Minibinder designs against the Caudoviricetes replicative helicase inhibitor G39P N-terminal domain-containing protein

Target sequence: MTPPEVVRLLAIIATFDNRRVEESTIAAWSAVFDGTPWTFEECRQAVIRHARDSTDYLQPAHVIRGARIVRDEAERDERRQRALNPPPREVGVPKPENFDALVKQAQEEARAARSTG

Starting binder sequence: EEEEEEEEEERRRRRRIFMRIFLAAARAFARRARRSGGGGDPEEVRTFMRELFLDLADAMTETDRAFDR

Predicted starting complex, target first:
Amino acid sequence: MTPPEVVRLLAIIATFDNRRVEESTIAAWSAVFDGTPWTFEECRQAVIRHARDSTDYLQPAHVIRGARIVRDEAERDERRQRALNPPPREVGVPKPENFDALVKQAQEEARAARSTG
Amino acid sequence: EEEEEEEEEERRRRRRIFMRIFLAAARAFARRARRSGGGGDPEEVRTFMRELFLDLADAMTETDRAFDR
């Protein structure tokens, strides 16, 4: 996460707890997030989640743990959505709910395409 | 009626704090950009301030929901 993104994140945090965004704070947080894999969006959502779930004073460790949770939940949600809402078949997209249903659906679509009565 | 005025006073107070934070962050960005030499372009500052404003507006909406119970 870049220093400009750290400034934005600290400003967001300040709207919740009215902390000051000082040069020393920006430097410290920039050093903590330097080289970390977490995106600004993941960190932003972590801050909002913390504000909803906790009254603890927000520290960098809360954001890092929260960002990991945000990413893990997003990946879990994508896997769940892919399983529950497979790609639409109108463009030849299969339905991967389970193997038998997928095989049967492909066979039925091929049969229907021949205009059987 | 007086509850409505108190809520408006609270919104004004929060807006003032919001604007202070917004300007402090924009100033910090500009100072750091000069120091690093990578962000002195006025258009980059303008883009940063736009993104910052949107971020803070969203956070303010979340703060309103938290306090509006």
């Amino acid at each position: 996460m870049t220093p400009p993104e750290v400034v934005r994140l600290l400003a967001i945090i300040a709207t919740f707890d009215n902390r000051r965004v000082e040069e020393s704070t920006i430097a410290a947080w920039s050093a903590v997030f330097d080289g970390t894999p977490w995106t600004f969006e993941e960190c932003r959502q972590a801050v909002i989640r913390h504000a909803r779930d906790s009254t603890d004073y927000l520290q960098p460790a809360h954001v890092i743990r929260g960002a990991r949770i945000v990413r893990d939940e997003a990946e879990r949600d994508e896997r769940r959505q892919r399983a529950l809402n497979p790609p639409p078949r109108e463009v030849g997209v299969p339905k991967p709910e389970n193997f038998d249903a997928l095989v049967k659906q492909a066979q039925e679509e091929a049969r229907a395409a021949r205009s059987t009565g | 009626e007086e509850e409505e005025e108190e809520e408006e006073e609270e919104r004004r107070r929060r807006r003032r704090i919001f604007m202070r934070i917004f300007l402090a962050a924009a100033r910090a960005f500009a100072r750091r950009a000069r120091r690093s030499g990578g962000g002195g372009d006025p258009e980059e500052v303008r883009t940063f301030m736009r993104e910052l404003f949107l971020d803070l507006a969203d956070a303010m909406t979340e703060t309103d929901r938290a306090f509006d119970r």

All structures and binding outcomes here come from computer models, and none has been measured.

Design 1. The starting binder is the first incumbent, the best design so far. Its A25, in helix 1, grazes target V7 and A11, and its L52, in helix 2, packs against target R8. What do A25→I and L52→W do together? Result: A large predicted loss, and the incumbent stays. The variant cannot be placed on the target with confidence. Both side chains grow and may crowd the interface, but their effects cannot be separated.

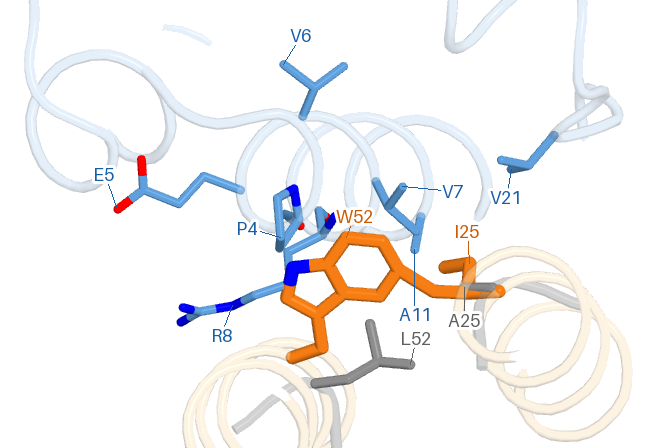
A25→I and L52→W laid onto the earlier pose near target V7, R8 and A11, with old side chains gray, new ones orange and target residues blue. In every panel, a dashed line is a polar contact in that particular model; the text goes by what most predictions agree on, which may be fewer bonds.

Design 2. Binder T63, in helix 2, rests against target F16. How does T63→Y fare? Result: It is predicted to weaken binding and is dropped. No reliable pose emerges. Aromatic rings often pair well, but tyrosine may be too bulky or rigid for this spot.

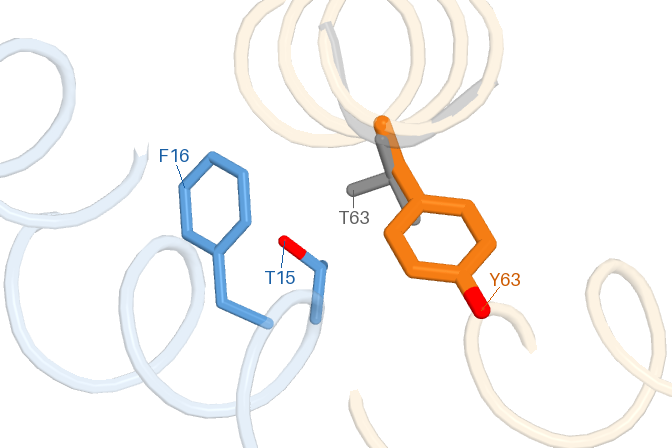
T63→Y laid onto the earlier pose, with target T15 and F16.

Design 3. Binder M60, in helix 2, has no consistent contact with the target. What follows from M60→V? Result: The mutation is predicted to be deleterious, leaving the incumbent in place. The pose becomes uncertain, and the contacts do not explain why.

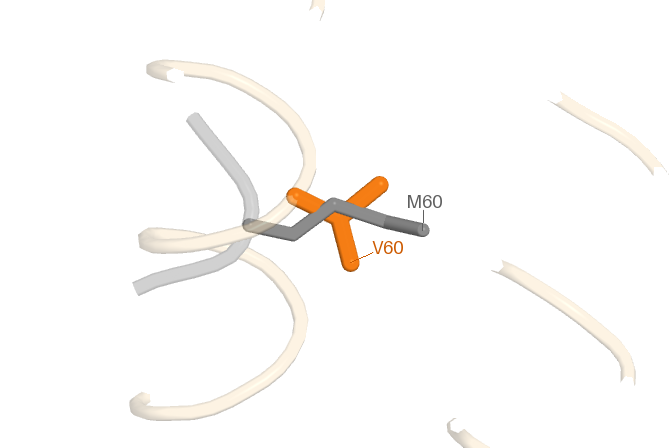
M60→V laid onto the earlier pose, with no target residue close enough to draw.

Design 4. Binder R32, in helix 1, forms a salt bridge with target E23 and leans on I26. What is the effect of R32→V? Result: A predicted gain makes this the new incumbent. The binder shifts, and V32 settles against target P3 and P4. A compact nonpolar side chain on these proline rings is probably worth more than the salt bridge, since charged pairs near the surface compete with water.

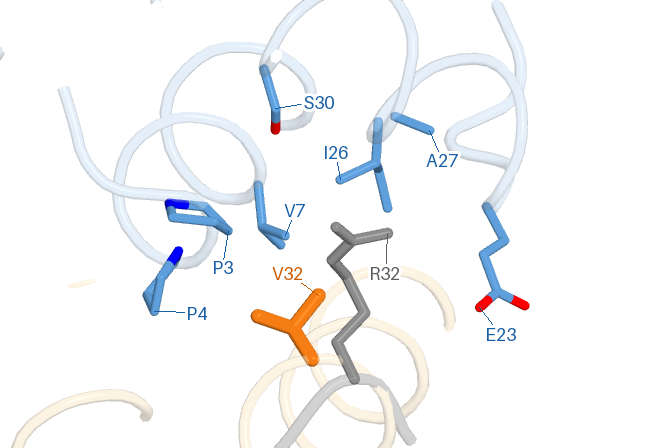
R32→V with target P3, P4, V7, E23 and I26.

Design 5. Binder R31 lies against target E23, while binder T63 now only brushes target T15 and F16. How do R31→P and T63→K compare with the incumbent? Result: The pair is predicted to strengthen binding, and both are carried forward. K63 hydrogen-bonds to the backbone of T15 and packs on T15 and F16, while P31 has no regular contact. Binder V32 picks up target V7, and binder A59 loses target F16. Lysine plausibly suits the site by combining a flexible carbon chain with a hydrogen-bond donor, though neither mutation is tested alone.

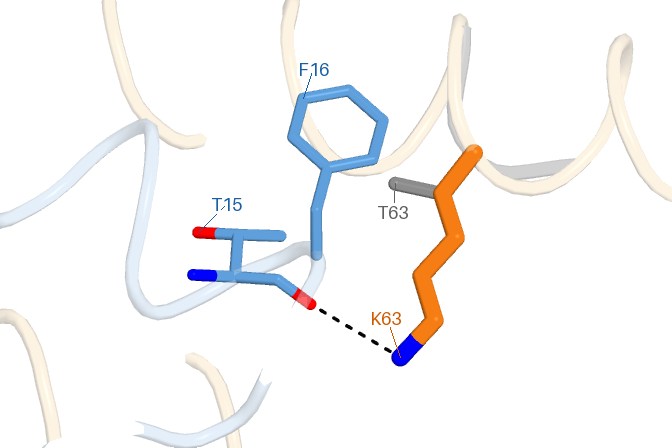
T63→K beside target T15 and F16, with the old binder laid onto the new pose.

Design 6. In helix 2, binder M60 now touches target T15, and binder E62 packs on target I48 and forms a salt bridge with R52. What comes of M60→V with E62→V? Result: The combination is predicted to be neutral, so neither is kept. The pose moves. V62 gives up the salt bridge but lies against target F16 and I48, while V60 only skims T15. Binder I21 loses target T15, and binder A59 loses target I12. New nonpolar contact may roughly offset what is surrendered.

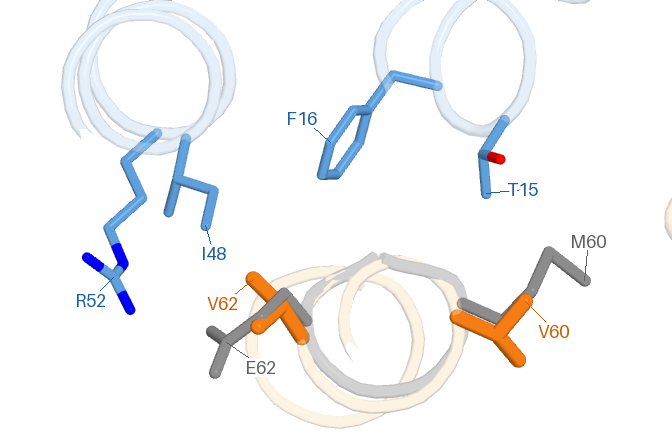
E62→V and M60→V near target T15, F16, I48 and R52, with the old binder laid onto the new pose.

Design 7. Binder I17, in helix 1, makes no lasting target contact, and binder R65, in helix 2, sits near the similarly charged target R52. What do I17→L and R65→E do? Result: Predicted binding is essentially unchanged, and the incumbent stands. L17 grazes target T15 and N18, and E65 finds no steady partner. Removing the like-charge pairing brings no evident benefit, perhaps because water already screens it.

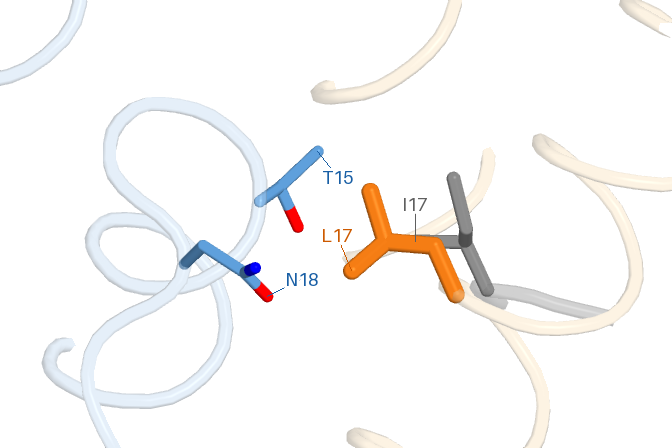
I17→L with target T15 and N18.

Design 8. Binder L56, in helix 2, packs against target A11. How does L56→A fare? Result: It is predicted to weaken binding sharply and is discarded. No dependable pose remains. Target A11 has only a methyl side chain, so the binder probably needs a larger nonpolar residue to fill the space over it.

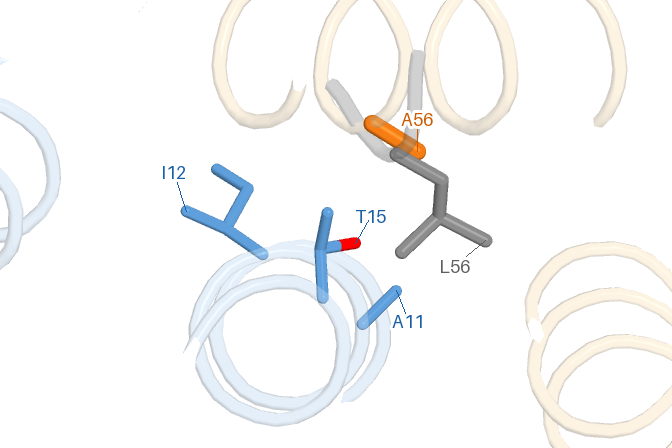
L56→A with target A11, I12 and T15.

Design 9. Binder V32 touches target P3, P4, V7 and I26, and binder A59, in helix 2, touches target I12 and T15. What is the effect of V32→Y with A59→S? Result: A predicted loss, so the incumbent remains. Y32 keeps P3 and I26 but loses P4 and V7. S59 retains alanine's partners, while binder K63 stops packing on T15. The tyrosine ring may fit less snugly than valine, although a hydroxyl at position 59 could also carry a cost.

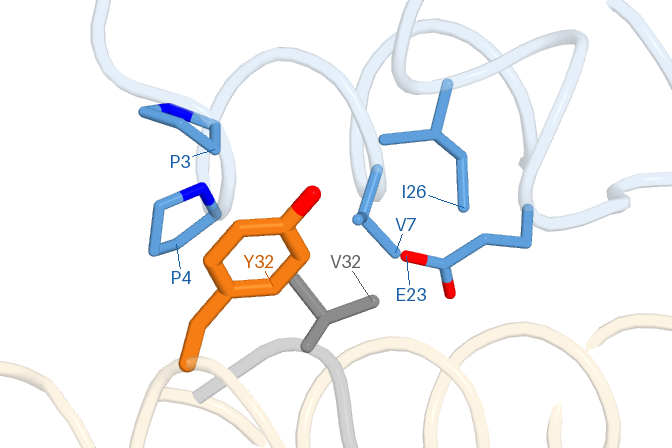
V32→Y with target P3, P4, V7 and I26.

Design 10. In helix 1, binder A28 just reaches target V7 and I26, and binder S36 just reaches target P3 and P4. Binder E62 still meets target I48 and R52. What follows from A28→L, S36→I and E62→V? Result: The set is predicted to be beneficial and becomes the incumbent. In a shifted pose, L28 packs on target V7, V21, E22, E23 and I26, I36 on P3 and P4, and V62 on F16 and I48. Binder P31 gains target E23, binder L56 gains I12, and binder A59 trades I12 for F16. Larger nonpolar side chains likely turn glancing contacts into close ones, but no single mutation can be credited.

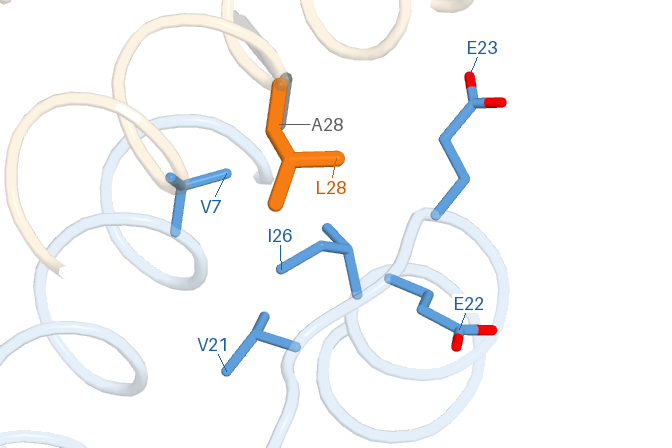
A28→L with target V7, V21, E22, E23 and I26.

Design 11. Binder R20, in helix 1, has no stable target contact. Binder K63 hydrogen-bonds to the backbone of target T15 and packs on T15 and F16. How do R20→E and K63→E fare? Result: They are predicted to be strongly deleterious and are dropped. The model finds no convincing pose. Glutamate cannot donate lysine's hydrogen bond and may be repelled by a backbone carbonyl, though the charge reversal at position 20 could contribute too.

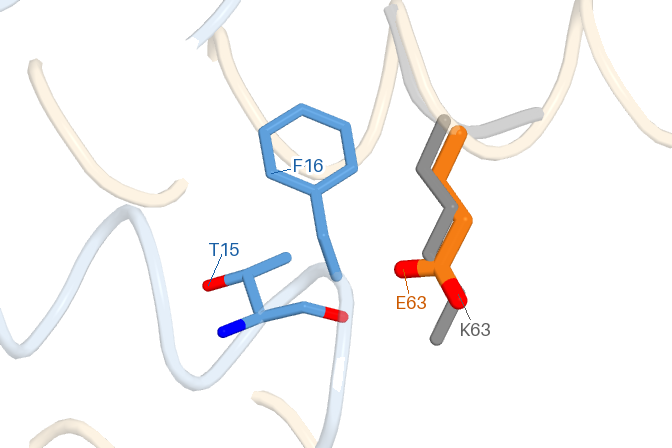
K63→E laid onto the earlier pose, with target T15 and F16.

Design 12. In the current incumbent, neither binder I17 nor R65 consistently touches the target. What do I17→L and R65→E do in this setting? Result: A large predicted loss leaves the incumbent in place. The new residues make no steady contact either, yet the pose shifts and binder I21, in helix 1, loses target A11, A14 and T15. That lost packing may explain the decline, but its cause is unclear. The same pair is predicted to be neutral in design 7, so the surrounding sequence matters.

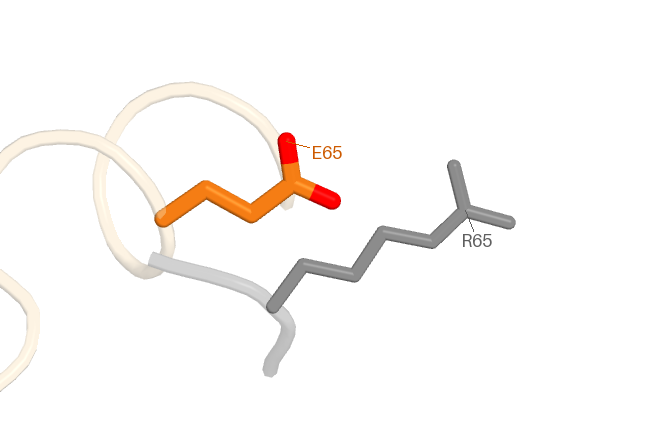
R65→E with the old binder laid onto the new pose and no target residue close enough to draw.

Design 13. Binder V32 packs on target P3, P4, V7 and I26, and binder L56 on target A11 and I12. What comes of V32→I with L56→I? Result: The pair is predicted to weaken binding and is not kept. I32 loses V7, and I56 loses I12. Binder L28 also slips off V7 and binder K63 stops packing on T15, while binder A59 gains target I12 and binder F67 gains target A51. All the exchanged residues are nonpolar, which suggests that shape matters as well as hydrophobicity.

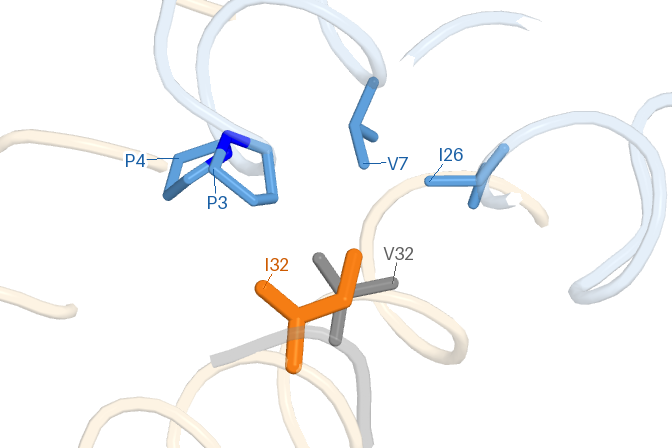
V32→I with target P3, P4, V7 and I26.

Design 14. Binder L28 contacts target V7, V21, E22, E23 and I26, and binder D58, in helix 2, forms a salt bridge with target R44. What is the effect of L28→F with D58→E? Result: This design is predicted to be markedly deleterious, and the incumbent holds. E58 preserves the salt bridge and adds target I48, while F28 loses V7. As the pose moves, binder R35 pairs with target E23, but binder I21 loses target A11 and A14, and binder F29 loses P4. The larger ring may lever helix 1 out of position, although the longer acid could share responsibility.

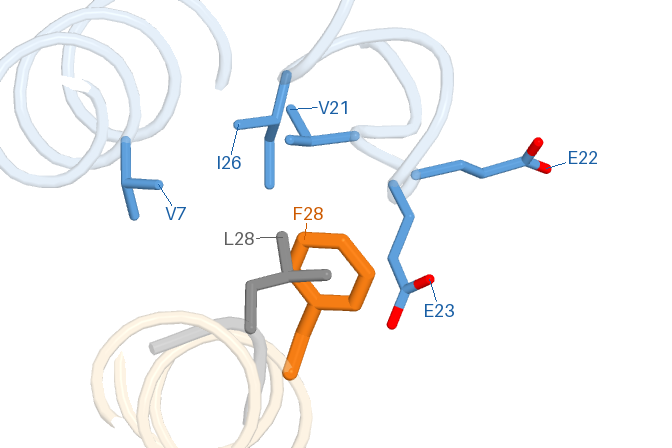
L28→F with target V7, V21, E22, E23 and I26.

Design 15. Binder L28 sits among target V7, V21, E22, E23 and I26, and binder L52 lies along target R8. How do L28→K and L52→N fare? Result: They are predicted to weaken binding greatly and are discarded. The binder has no trustworthy pose. Despite the nearby glutamates, lysine may be poorly suited to the valines and isoleucine, and asparagine offers little nonpolar surface for R8's carbon chain. Either mutation could be responsible.

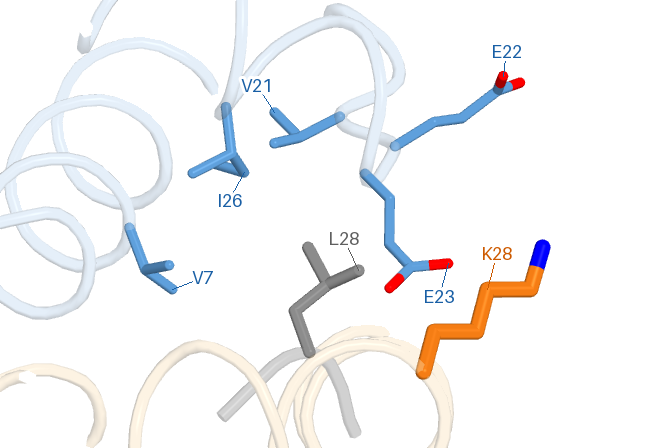
L28→K laid onto the earlier pose, with target V7, V21, E22, E23 and I26.

Design 16. Binder E51, in helix 2, packs on target R8 and forms a salt bridge with it, while binder L56 covers target A11 and I12. What do E51→Q and L56→I do? Result: They are predicted to be neutral, and the incumbent is retained. In a shifted pose, Q51 hydrogen-bonds to R8 and still packs on it. I56 loses I12, binder A59 gains it, and binder K63 stops packing on target T15. A hydrogen bond apparently can stand in for this salt bridge. The tolerance of I56 here also hints that V32→I contributes to the predicted loss in design 13.

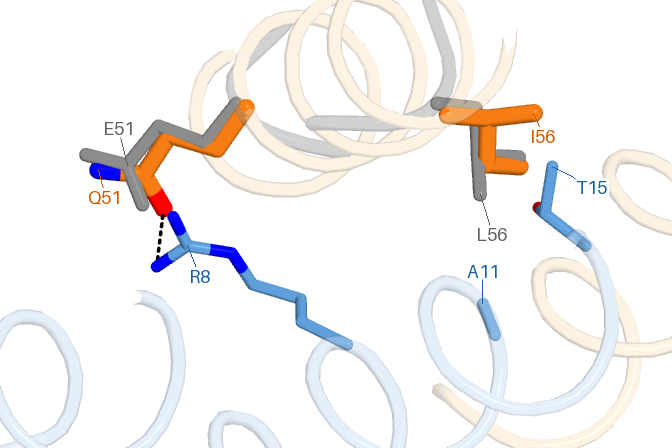
L56→I and E51→Q near target R8, A11 and T15, with the old binder laid onto the new pose.

Design 17. Binder I17 and M19, in helix 1, and A66, in helix 2, all lack regular target contacts. What follows from I17→L, M19→R and A66→L? Result: A large predicted loss, so none is kept. L66 reaches target A51 and R52, while L17 and R19 find no steady partners. The pose shifts, with binder L28, R35 and A59 gaining target A11, I26 and I12, respectively. Binder I21, however, loses target A11, A14 and T15. The added contacts apparently cannot make up for this, and the mutation responsible is not isolated.

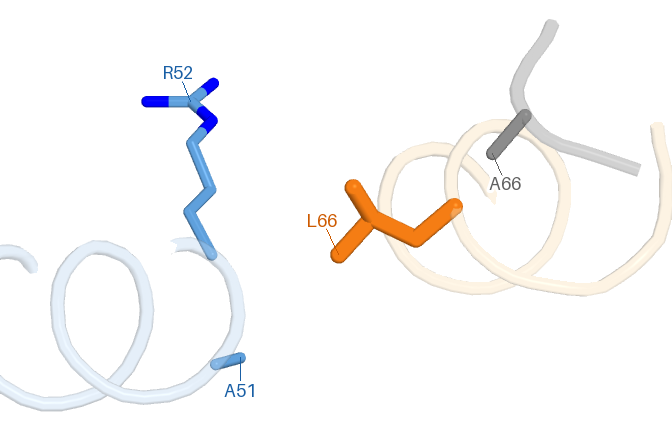
A66→L beside target A51 and R52, with the old binder laid onto the new pose.

The best overall is design 10, carrying A28→L, R31→P, R32→V, S36→I, E62→V and T63→K. It has a confidently modelled interface and a large predicted gain over the start.

Final binder sequence: EEEEEEEEEERRRRRRIFMRIFLAAARLFAPVARRIGGGGDPEEVRTFMRELFLDLADAMTVKDRAFDR

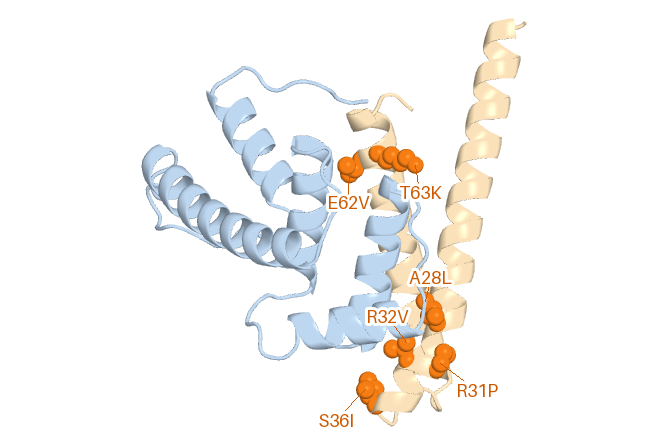
The final complex, with the target pale blue, the binder pale orange and side chains that differ from the start as orange spheres.

Against this target, the predictions favor closely fitted nonpolar side chains on both helices. In binder helix 1, L28 fills the site by target V7, V21 and I26, while F29, V32 and I36 cover the area around target P3 and P4. Binder I21 lies over target A11, A14 and T15, and several large predicted losses coincide with its displacement. In helix 2, binder F48 and L52 pack along target R8, position 56 needs leucine-sized bulk over target A11, and binder A59, V62 and F67 gather around target F16.

Among polar contacts, the favored design has lysine at binder position 63 for the backbone of target T15, and acids at 51, 55 and 58 for target R8 and R44. Glutamine appears acceptable at 51, and the starting salt bridges from positions 32 and 62 appear dispensable.

The predictions argue against alanine at binder position 56 and tyrosine at 63. Less directly, since these mutations come with others, they disfavor aromatic rings at 28, 32 and 52, isoleucine at 25 or 32, lysine at 28, asparagine at 52 and glutamate at 63. Even mutations at positions with no target contact call for caution, because they can move the modelled binder off its nonpolar contacts.